# Shaping a nanobody against translation initiation factor IF-1

A leucine sits in a loop of IF-1, a small bacterial protein that helps start translation. Around it, hydrophobic strand residues, a histidine and several acidic side chains make up the site our nanobody approaches.

The target: MAKEEAIEVQGVVKEALPNTTFRVELEGGHIILAHLSGKMRKHYIRIVPGDSVKVELSPYDLNKGRIVFRER

The starting nanobody: EVQLVESGGGLVQAGGSLRLFCAASGFIDSNSLAAWLRQAPGKRREWVALISPRGTAYYADSVKDRFTISRDNAKNTVSLQMNSLKPEDTAIYFCARMDPGGNQLWGQGTQVTVSS

Here is the predicted structure of the unmutated complex.
């Protein structure tokens, strides 16, 4: 399975939403809607407001992304 | 309605350089994110670079150290300097902007072709 090129940006989780979806604030105050990656769901990673995360931004909708890493 | 217009694309030999420009037809919030993305024939659109309002730049791994994204808020422009070009960089390059309110603008794209 070929891995596509992605840009990972840092953000802070501001709100947890249904269906493992979150509002994440990026540098400059931009709020995006991000879902938990399949790998993180598979490993039961919990995300709460205040967590620092890395998000892969969608190349089709700049307001959307995928959380791929949680920093401690 | 504000539109983004890309320029600077063209045909270049491998190892060469091009500089892309993206201009807005009207007002763009200085707190907007700016981005370059690309799409090669038969492939999905992929990230190239993103620059934050404060100037923090992010790059796809395949273009790191070869491409530089810049922005000039006074002129409402974003540019992409592309050095050490490879045939694999051949694609339509799109400029995009996102303001803090979530409004997105996309350009029509400019063709970059890198010959071996």
């Amino acid at each position: 399975m070929a891995k596509e090129e992605a840009i990972e940006v840092q953000g802070v989780v501001k709100e947890a939403l249904p269906n493992t979806t979150f509002r994440v604030e990026l540098e400059g105050g931009h709020i995006i809607l991000a879902h938990l990656s399949g790998k993180m769901r598979k490993h039961y990673i919990r995300i709460v407001p205040g967590d620092s995360v890395k998000v892969e931004l969608s190349p089709y909708d700049l307001n959307k992304g995928r959380i791929v890493f949680r920093e401690r | 309605e504000v539109q983004l217009v890309e320029s600077g694309g063209g045909l270049v030999q491998a190892g060469g350089s091009l500089r892309l420009f993206c201009a807005a037809s009207g007002f763009i919030d200085s707190n907007s994110l700016a981005a370059w993305l690309r799409q090669a024939p038969g492939k999905r659109r992929e990230w190239v670079a993103l620059i934050s309002p404060r100037g923090t730049a992010y790059y796809a791994d395949s273009v790191k150290d070869r491409f530089t994204i810049s922005r000039d808020n006074a002129k409402n422009t974003v540019s992409l300097q592309m050095n050490s070009l490879k045939p694999e960089d051949t694609a339509i390059y799109f400029c995009a902007r996102m303001d803090p309110g979530g409004n997105q603008l996309w350009g029509q794209g400019t063709q970059v072709t890198v010959s071996s």

All structures and binding outcomes here are computed predictions, not laboratory measurements. Numbering runs sequentially along each chain, without an antibody scheme.

That leucine is target L62. Initially, the binder's framework covers it and neighboring P59, CDR2 lies by target I7, V9 and E27, and CDR1 and CDR3 meet target H30. Each mutant carries swaps in the binder and is compared with the reference, the best design so far.

## 1. What follows from S to G at position 32 and Y to F at position 58?

Binder S32 grazes target H30, while Y58 rests against target I7 and V9. Predicted affinity falls, and the reference stays. The mutant cannot be placed reliably, so contacts offer no explanation. Glycine may loosen CDR1, or the tyrosine hydroxyl may matter.

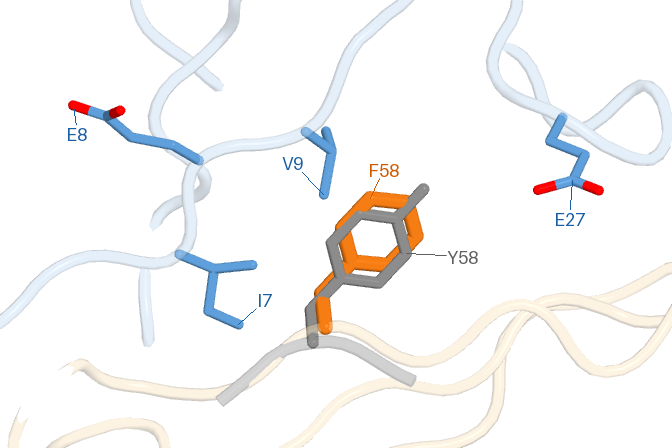
Y to F at position 58 beside target I7, V9 and E27, with the old side chain gray, the new one orange and the target blue. Each close-up shows one of several predicted models, with close polar atoms joined by dashes; only those that persist from model to model count as bonds in the text.

## 2. How about Y to E at position 58 and Y to W at position 59?

Binder Y58 covers target I7 and V9, and Y59 only brushes I7. Predicted affinity holds about level, so neither swap is kept. E58 still meets I7, W59 stays peripheral, and binder T56 loses its hydrogen bond to target E27. Binder L50 takes over V9, perhaps compensating for the missing ring.

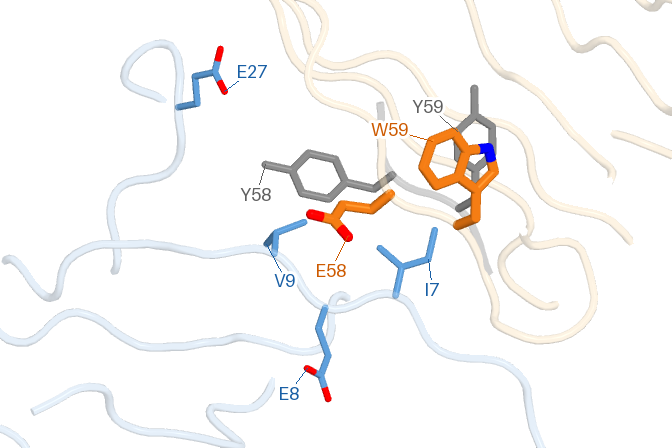
Y to E at position 58 and Y to W at position 59, near target I7, V9 and E27.

## 3. What comes of L to H at position 50, T to K at position 56 and P to H at position 100?

Binder L50 skims target I7, V9 and L57, T56 hydrogen-bonds to target E27, and P100 grazes target H30. By the model, this mutant is less likely to bind and is dropped. H50 meets I7 and H100 reaches target G28 and G29, but K56 finds no lasting partner. Framework W47 loses its hold on target L57, possibly outweighing the gains.

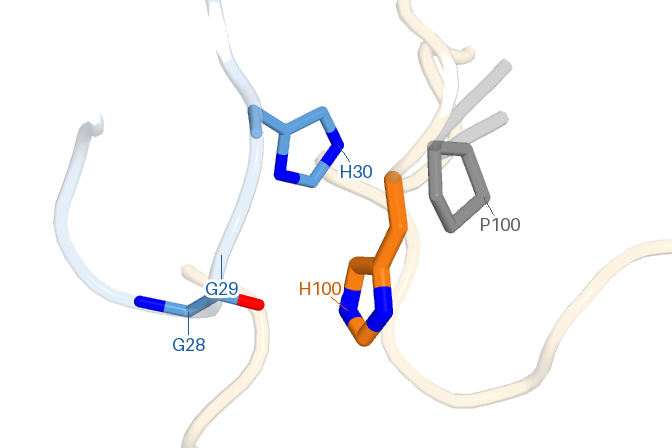
P to H at position 100, by target G28, G29 and H30.

## 4. What about Y to T at position 59 and P to A at position 100?

Binder Y59 and P100 lightly touch target I7 and H30, respectively. The mutant is about as likely to bind, by the model, and the reference stands. Both replacements remain marginal, though binder M98 slips off H30. The old side chains probably contribute little directly.

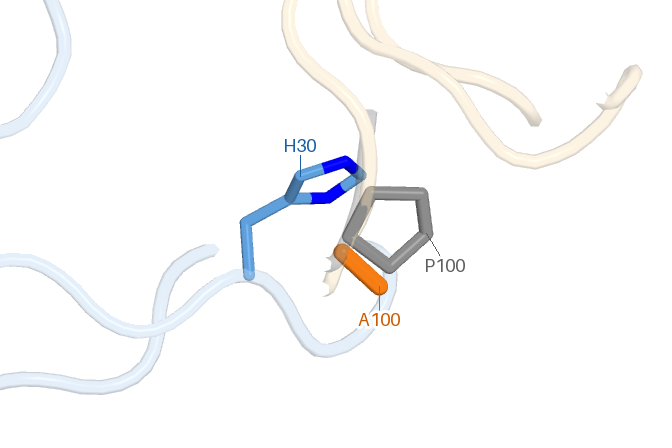
P to A at position 100, next to target H30.

## 5. What happens with S to R at position 52 and Q to G at position 104?

Binder S52 hydrogen-bonds to target E27. Q104 lies against target D61 and L62, hydrogen-bonding to D61 and the L62 backbone. Predicted affinity falls sharply, and the swaps are discarded. No dependable binding arrangement emerges. Glycine cannot supply glutamine's side-chain bonds, and arginine may crowd CDR2.

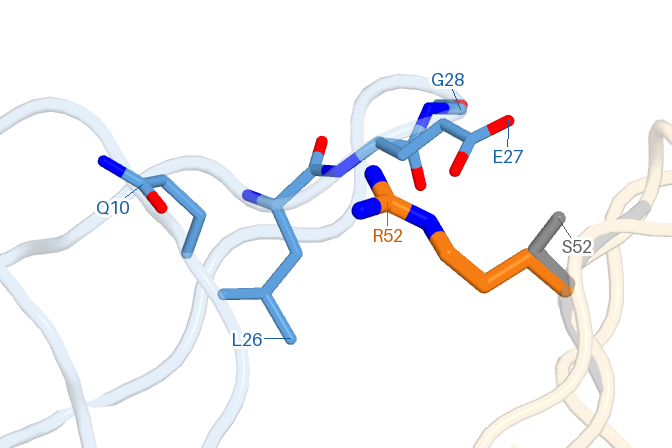
S to R at position 52, overlaid on the reference's pose near target Q10, L26, E27 and G28.

## 6. What results from L to Y at position 50, Y to Q at position 58 and Y to N at position 59?

Binder Y58 covers target I7 and V9, which L50 only skims, and Y59 brushes I7. Predicted affinity hardly moves, leaving the reference in place. Y50 now spans target I7, V9 and L57, while Q58 keeps I7 and hydrogen-bonds to the target E8 backbone. Lost hydrogen bonds to target E27 and E5 may cancel these gains.

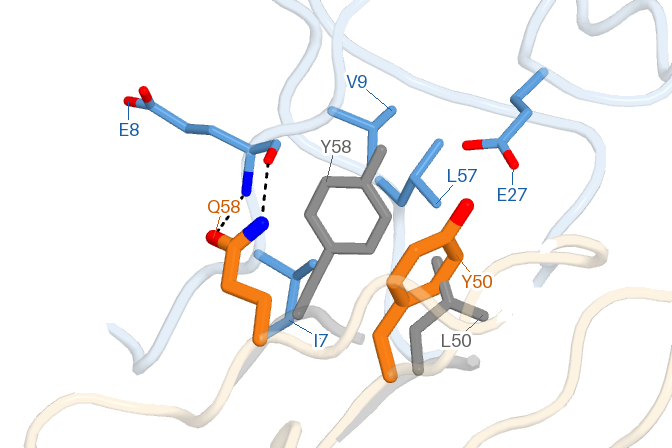
Y to Q at position 58 and L to Y at position 50, by target I7, E8, V9 and L57.

## 7. What do L to N at position 33 and M to T at position 98 do?

Binder L33 and M98 both lean on target H30, and M98 also reaches target L62 and N63. The model rates this mutant less likely to bind, so it is set aside. N33 keeps H30 and hydrogen-bonds to the L62 backbone. However, T98 only grazes N63, and binder G102 loses its bond there. Thinner hydrophobic cover over H30 and L62 is a plausible cause.

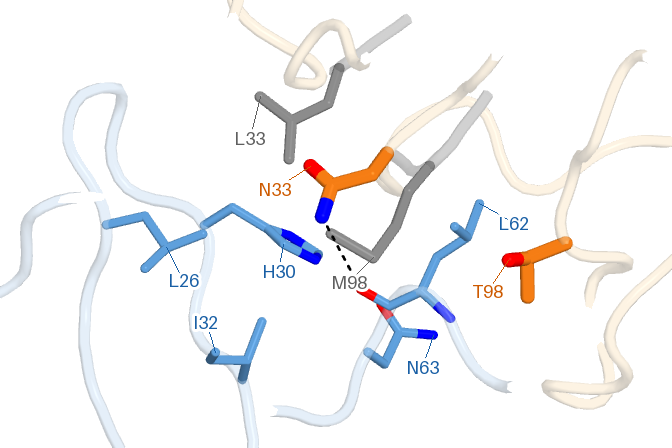
L to N at position 33 and M to T at position 98, near target H30, L62 and N63.

## 8. How do L to F at position 50 and Y to W at position 58 fare?

Binder L50 skims the target I7 and V9 patch that Y58 covers. Predicted affinity falls, and the reference remains. The model settles on no trustworthy complex. Enlarging both neighbors together could overcrowd the patch, but that is conjecture.

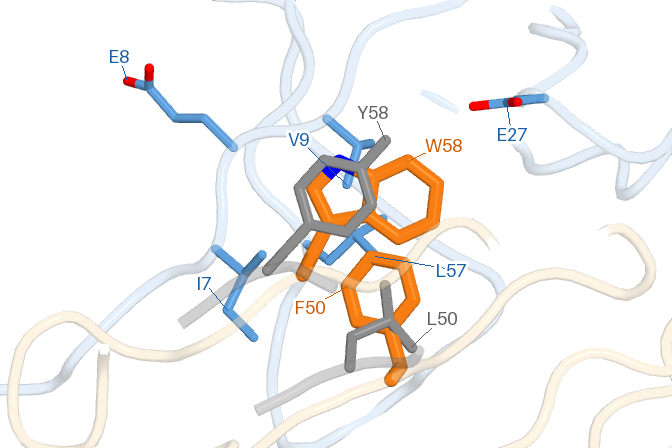
Y to W at position 58 and L to F at position 50, by target I7, V9 and L57.

## 9. What about L to H at position 33, S to N at position 52 and A to Y at position 96?

Binder L33 touches target H30, S52 bonds to target E27, and A96 grazes target L62. Binding becomes less likely, by the model, and nothing carries forward. N52 preserves the E27 bond and Y96 presses against L62, but H33 leaves H30 for target L26 and the E27 backbone. That shift, with weakened framework contacts, may explain the decline.

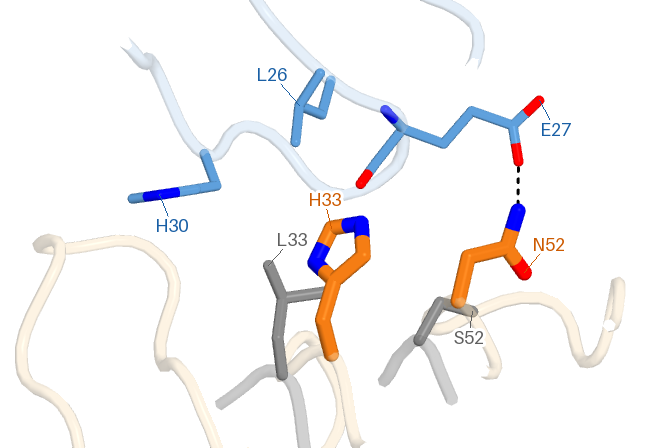
L to H at position 33 and S to N at position 52, near target L26, E27 and H30.

## 10. What follows from M to S at position 98, P to H at position 100 and Q to L at position 104?

In the binder's CDR3, M98 covers target H30, L62 and N63, P100 brushes H30, and Q104 bonds to target D61 and L62. Predicted affinity falls steeply, so the reference is retained. No credible pose appears. Serine offers little hydrophobic surface and leucine's side chain cannot hydrogen-bond, so CDR3 may lose its grip.

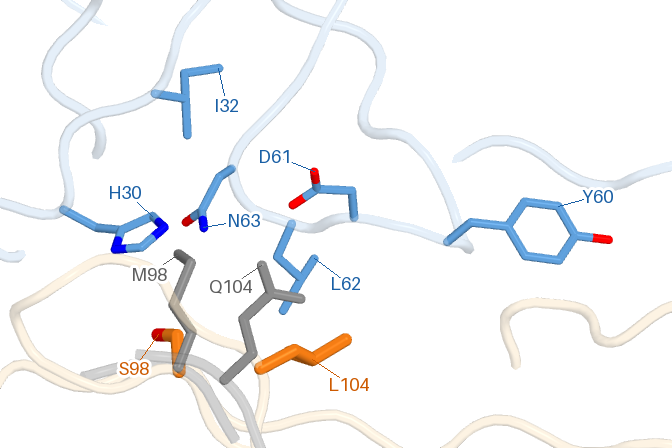
Q to L at position 104 and M to S at position 98, by target H30, D61, L62 and N63.

## 11. What comes of S to N at position 52 and M to V at position 98?

Binder S52 bonds to target E27, and M98 stretches across target H30, L62 and N63. Predicted affinity rises, and this mutant becomes the reference. V98 keeps H30 and L62, while N52 only grazes E27 and binder T56 loses its bond there. Compact valine may fit at less cost in flexibility, though neither swap can be credited alone.

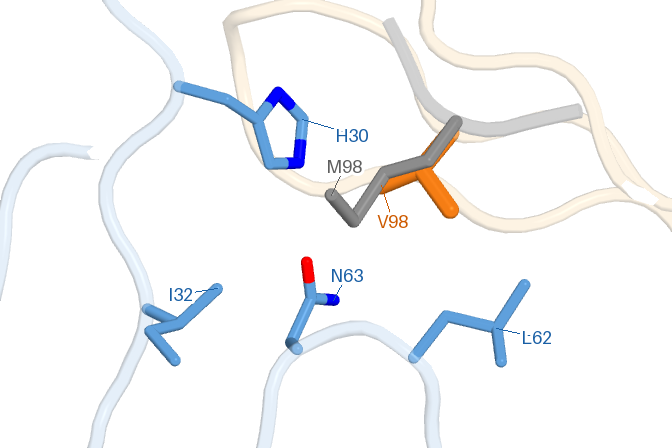
M to V at position 98, among target H30, I32, L62 and N63.

## 12. What happens with N to S at position 52 and V to I at position 98?

Binder N52 brushes target E27, and V98 sits against target H30 and L62. The mutant is less likely to bind, by the model, so N52 and V98 stay. S52 regains its E27 bond, but binder Y58 loses the one it makes there in the reference. I98 keeps valine's partners, so contacts give no clear explanation.

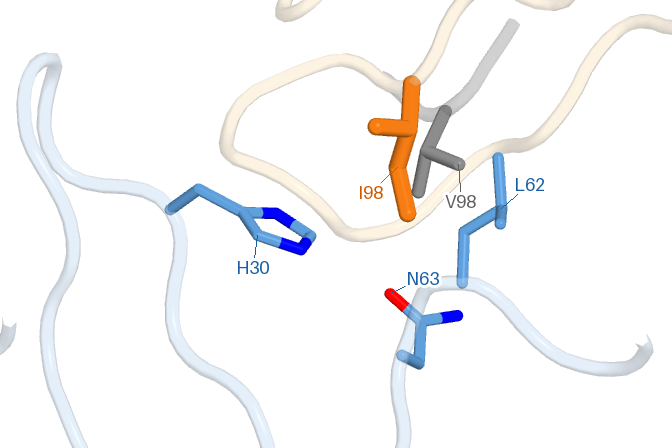
V to I at position 98, beside target H30, L62 and N63.

## 13. How about P to L at position 53, Y to N at position 59 and D to Y at position 99?

Binder P53, Y59 and D99 lightly touch target G28, I7 and H30, respectively. Predicted affinity falls, and the swaps are abandoned. The replacements remain just as peripheral, so contacts do not account for the result.

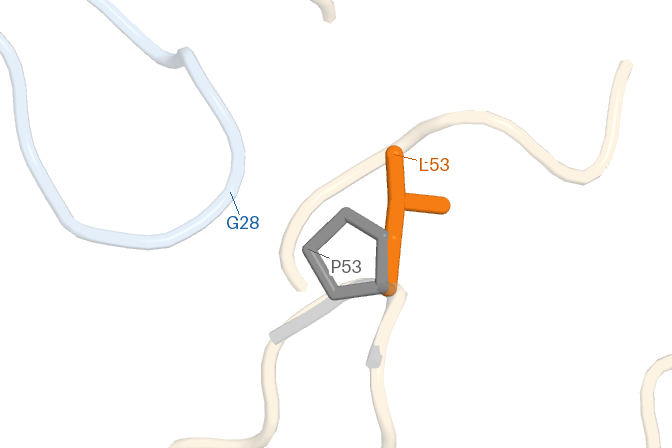
P to L at position 53, near target G28.

## 14. What do T to K at position 56 and V to Y at position 98 do?

Binder T56 now just grazes target E27, while V98 meets target H30 and L62. By the model, binding is far less likely, and the reference holds. K56 forms no salt bridge. Y98 extends to target I32 and hydrogen-bonds to target N63 and the I31 backbone. Despite those additions, its bulk may unseat the binder, whose R45 leaves target P59.

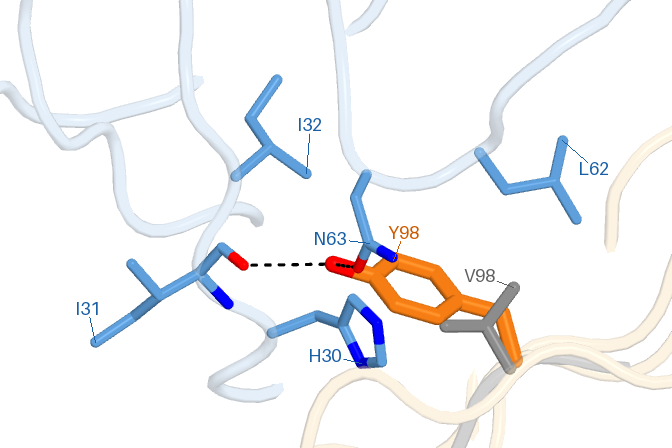
V to Y at position 98, among target H30, I31, I32, L62 and N63.

## 15. What results from L to Y at position 33, L to Y at position 50 and Q to K at position 104?

Binder L33 touches target H30, L50 now touches target I7, and Q104 bonds to target D61 and L62. Predicted affinity falls a long way, and the mutant is dropped. Y33 bonds to H30 and L62, Y50 shifts to target V9, and K104 forms a salt bridge with D61. Losing glutamine's bond to the L62 backbone and binder V98's contact with H30 may cost more.

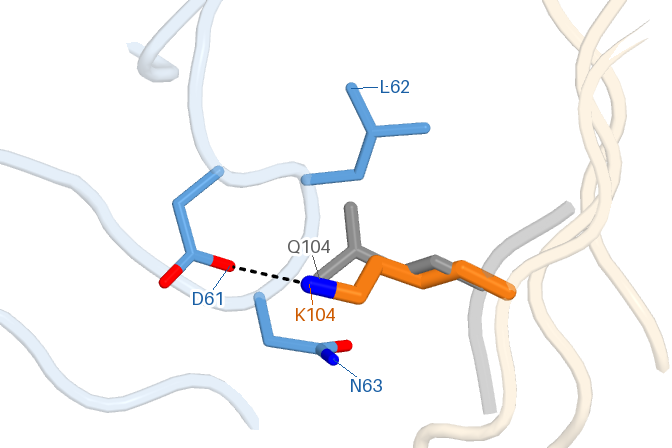
Q to K at position 104, beside target D61, L62 and N63.

## 16. How do L to M at position 33, P to A at position 53 and Y to P at position 59 fare?

Binder L33 leans on target H30, while P53 and Y59 graze target G28 and I7. This mutant is more likely to bind, by the model, and becomes the reference. M33 keeps H30, A53 stays marginal, and binder P59 has no persistent target contact. Contacts leave the gain unexplained, though methionine may mold better to H30 or the proline changes may settle CDR2.

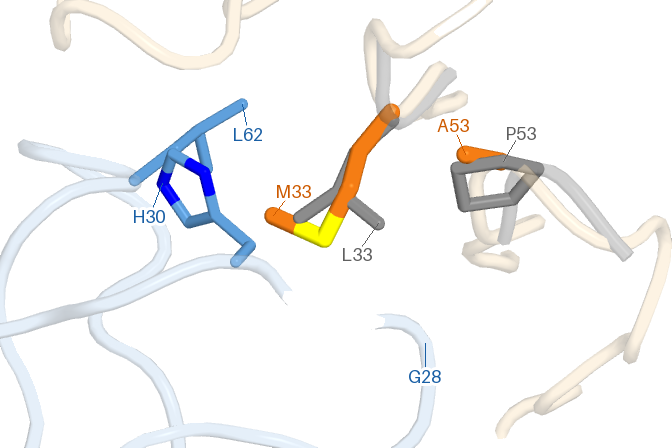
L to M at position 33 and P to A at position 53, near target G28, H30 and L62.

## 17. What about L to V at position 50 and Y to R at position 58?

Binder L50 touches target I7, while Y58 covers target I7 and V9 and bonds to target E27. Predicted affinity falls heavily, so the reference stays. V50 keeps I7, but R58 trades the hydrophobic patch for a salt bridge with E27. An exposed charge pair probably repays little of that loss.

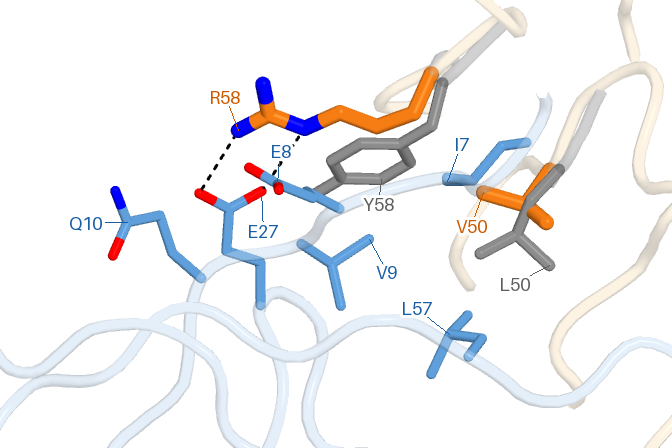
Y to R at position 58 and L to V at position 50, by target I7, V9 and E27.

## 18. What follows from M to L at position 33, Y to D at position 58 and G to R at position 102?

Binder M33 meets target H30, Y58 spans target I7, V9 and E27, and G102's backbone bonds to target N63. The model finds this mutant far less likely to bind, and it is discarded. L33 and R102 keep those contacts, but short D58 scarcely reaches I7 and V9, and R102 approaches positively charged target R23. Lost packing and repulsion may both contribute.

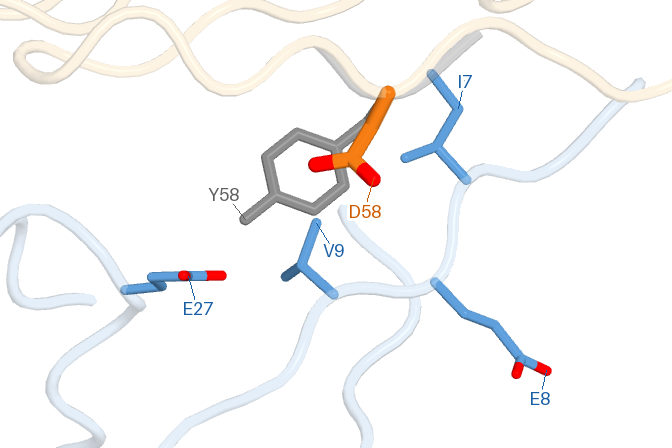
Y to D at position 58, near target I7, V9 and E27.

## The resulting design

Mutant 16 is the best overall, carrying binder M33, N52, A53, P59 and V98. Its predicted affinity is far above the start's, with moderate confidence in the modelled interface.

Its sequence: EVQLVESGGGLVQAGGSLRLFCAASGFIDSNSMAAWLRQAPGKRREWVALINARGTAYPADSVKDRFTISRDNAKNTVSLQMNSLKPEDTAIYFCARVDPGGNQLWGQGTQVTVSS

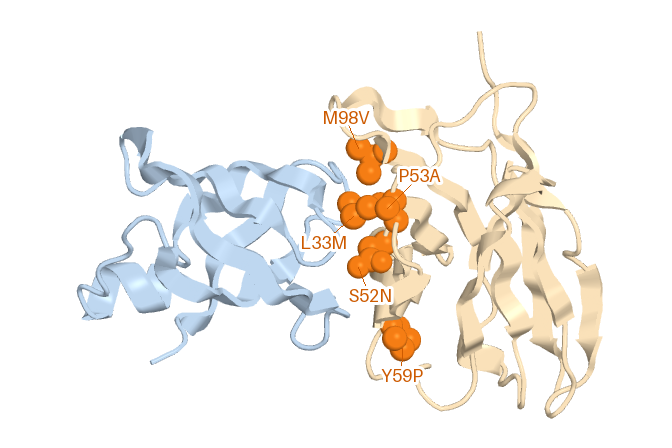
The final complex, with the target pale blue, the binder pale orange and side chains that differ from the start as orange spheres.

## What this target wants

Every mutant combines swaps, so single-position preferences are inferences. The binder's framework, never varied, supplies a broad base. W47 spans target I7, L57, S58, P59 and L62, W106 rests on L62, and R44 pairs with target E4.

Against target H30 and L62, the predictions favor compact, hydrophobic valine at binder position 98, with methionine beside H30 at position 33. Binder position 104 suits glutamine, which bonds to both target D61 and the L62 backbone. Every mutant replacing it suffers a large predicted loss.

At binder position 58, tyrosine covers target I7 and V9 while bonding to E27. Glutamate and glutamine, which keep I7, are tolerated when position 50 covers V9. Binder N52 bonds to the E27 backbone in the final design, and position 59 accepts varied side chains.

The predictions disfavor polar or bulky residues at binder positions 33 and 98, paired large rings at 50 and 58, and added positive charges, despite the acidic site. They favor preserving a close hydrophobic fit over simply adding contacts.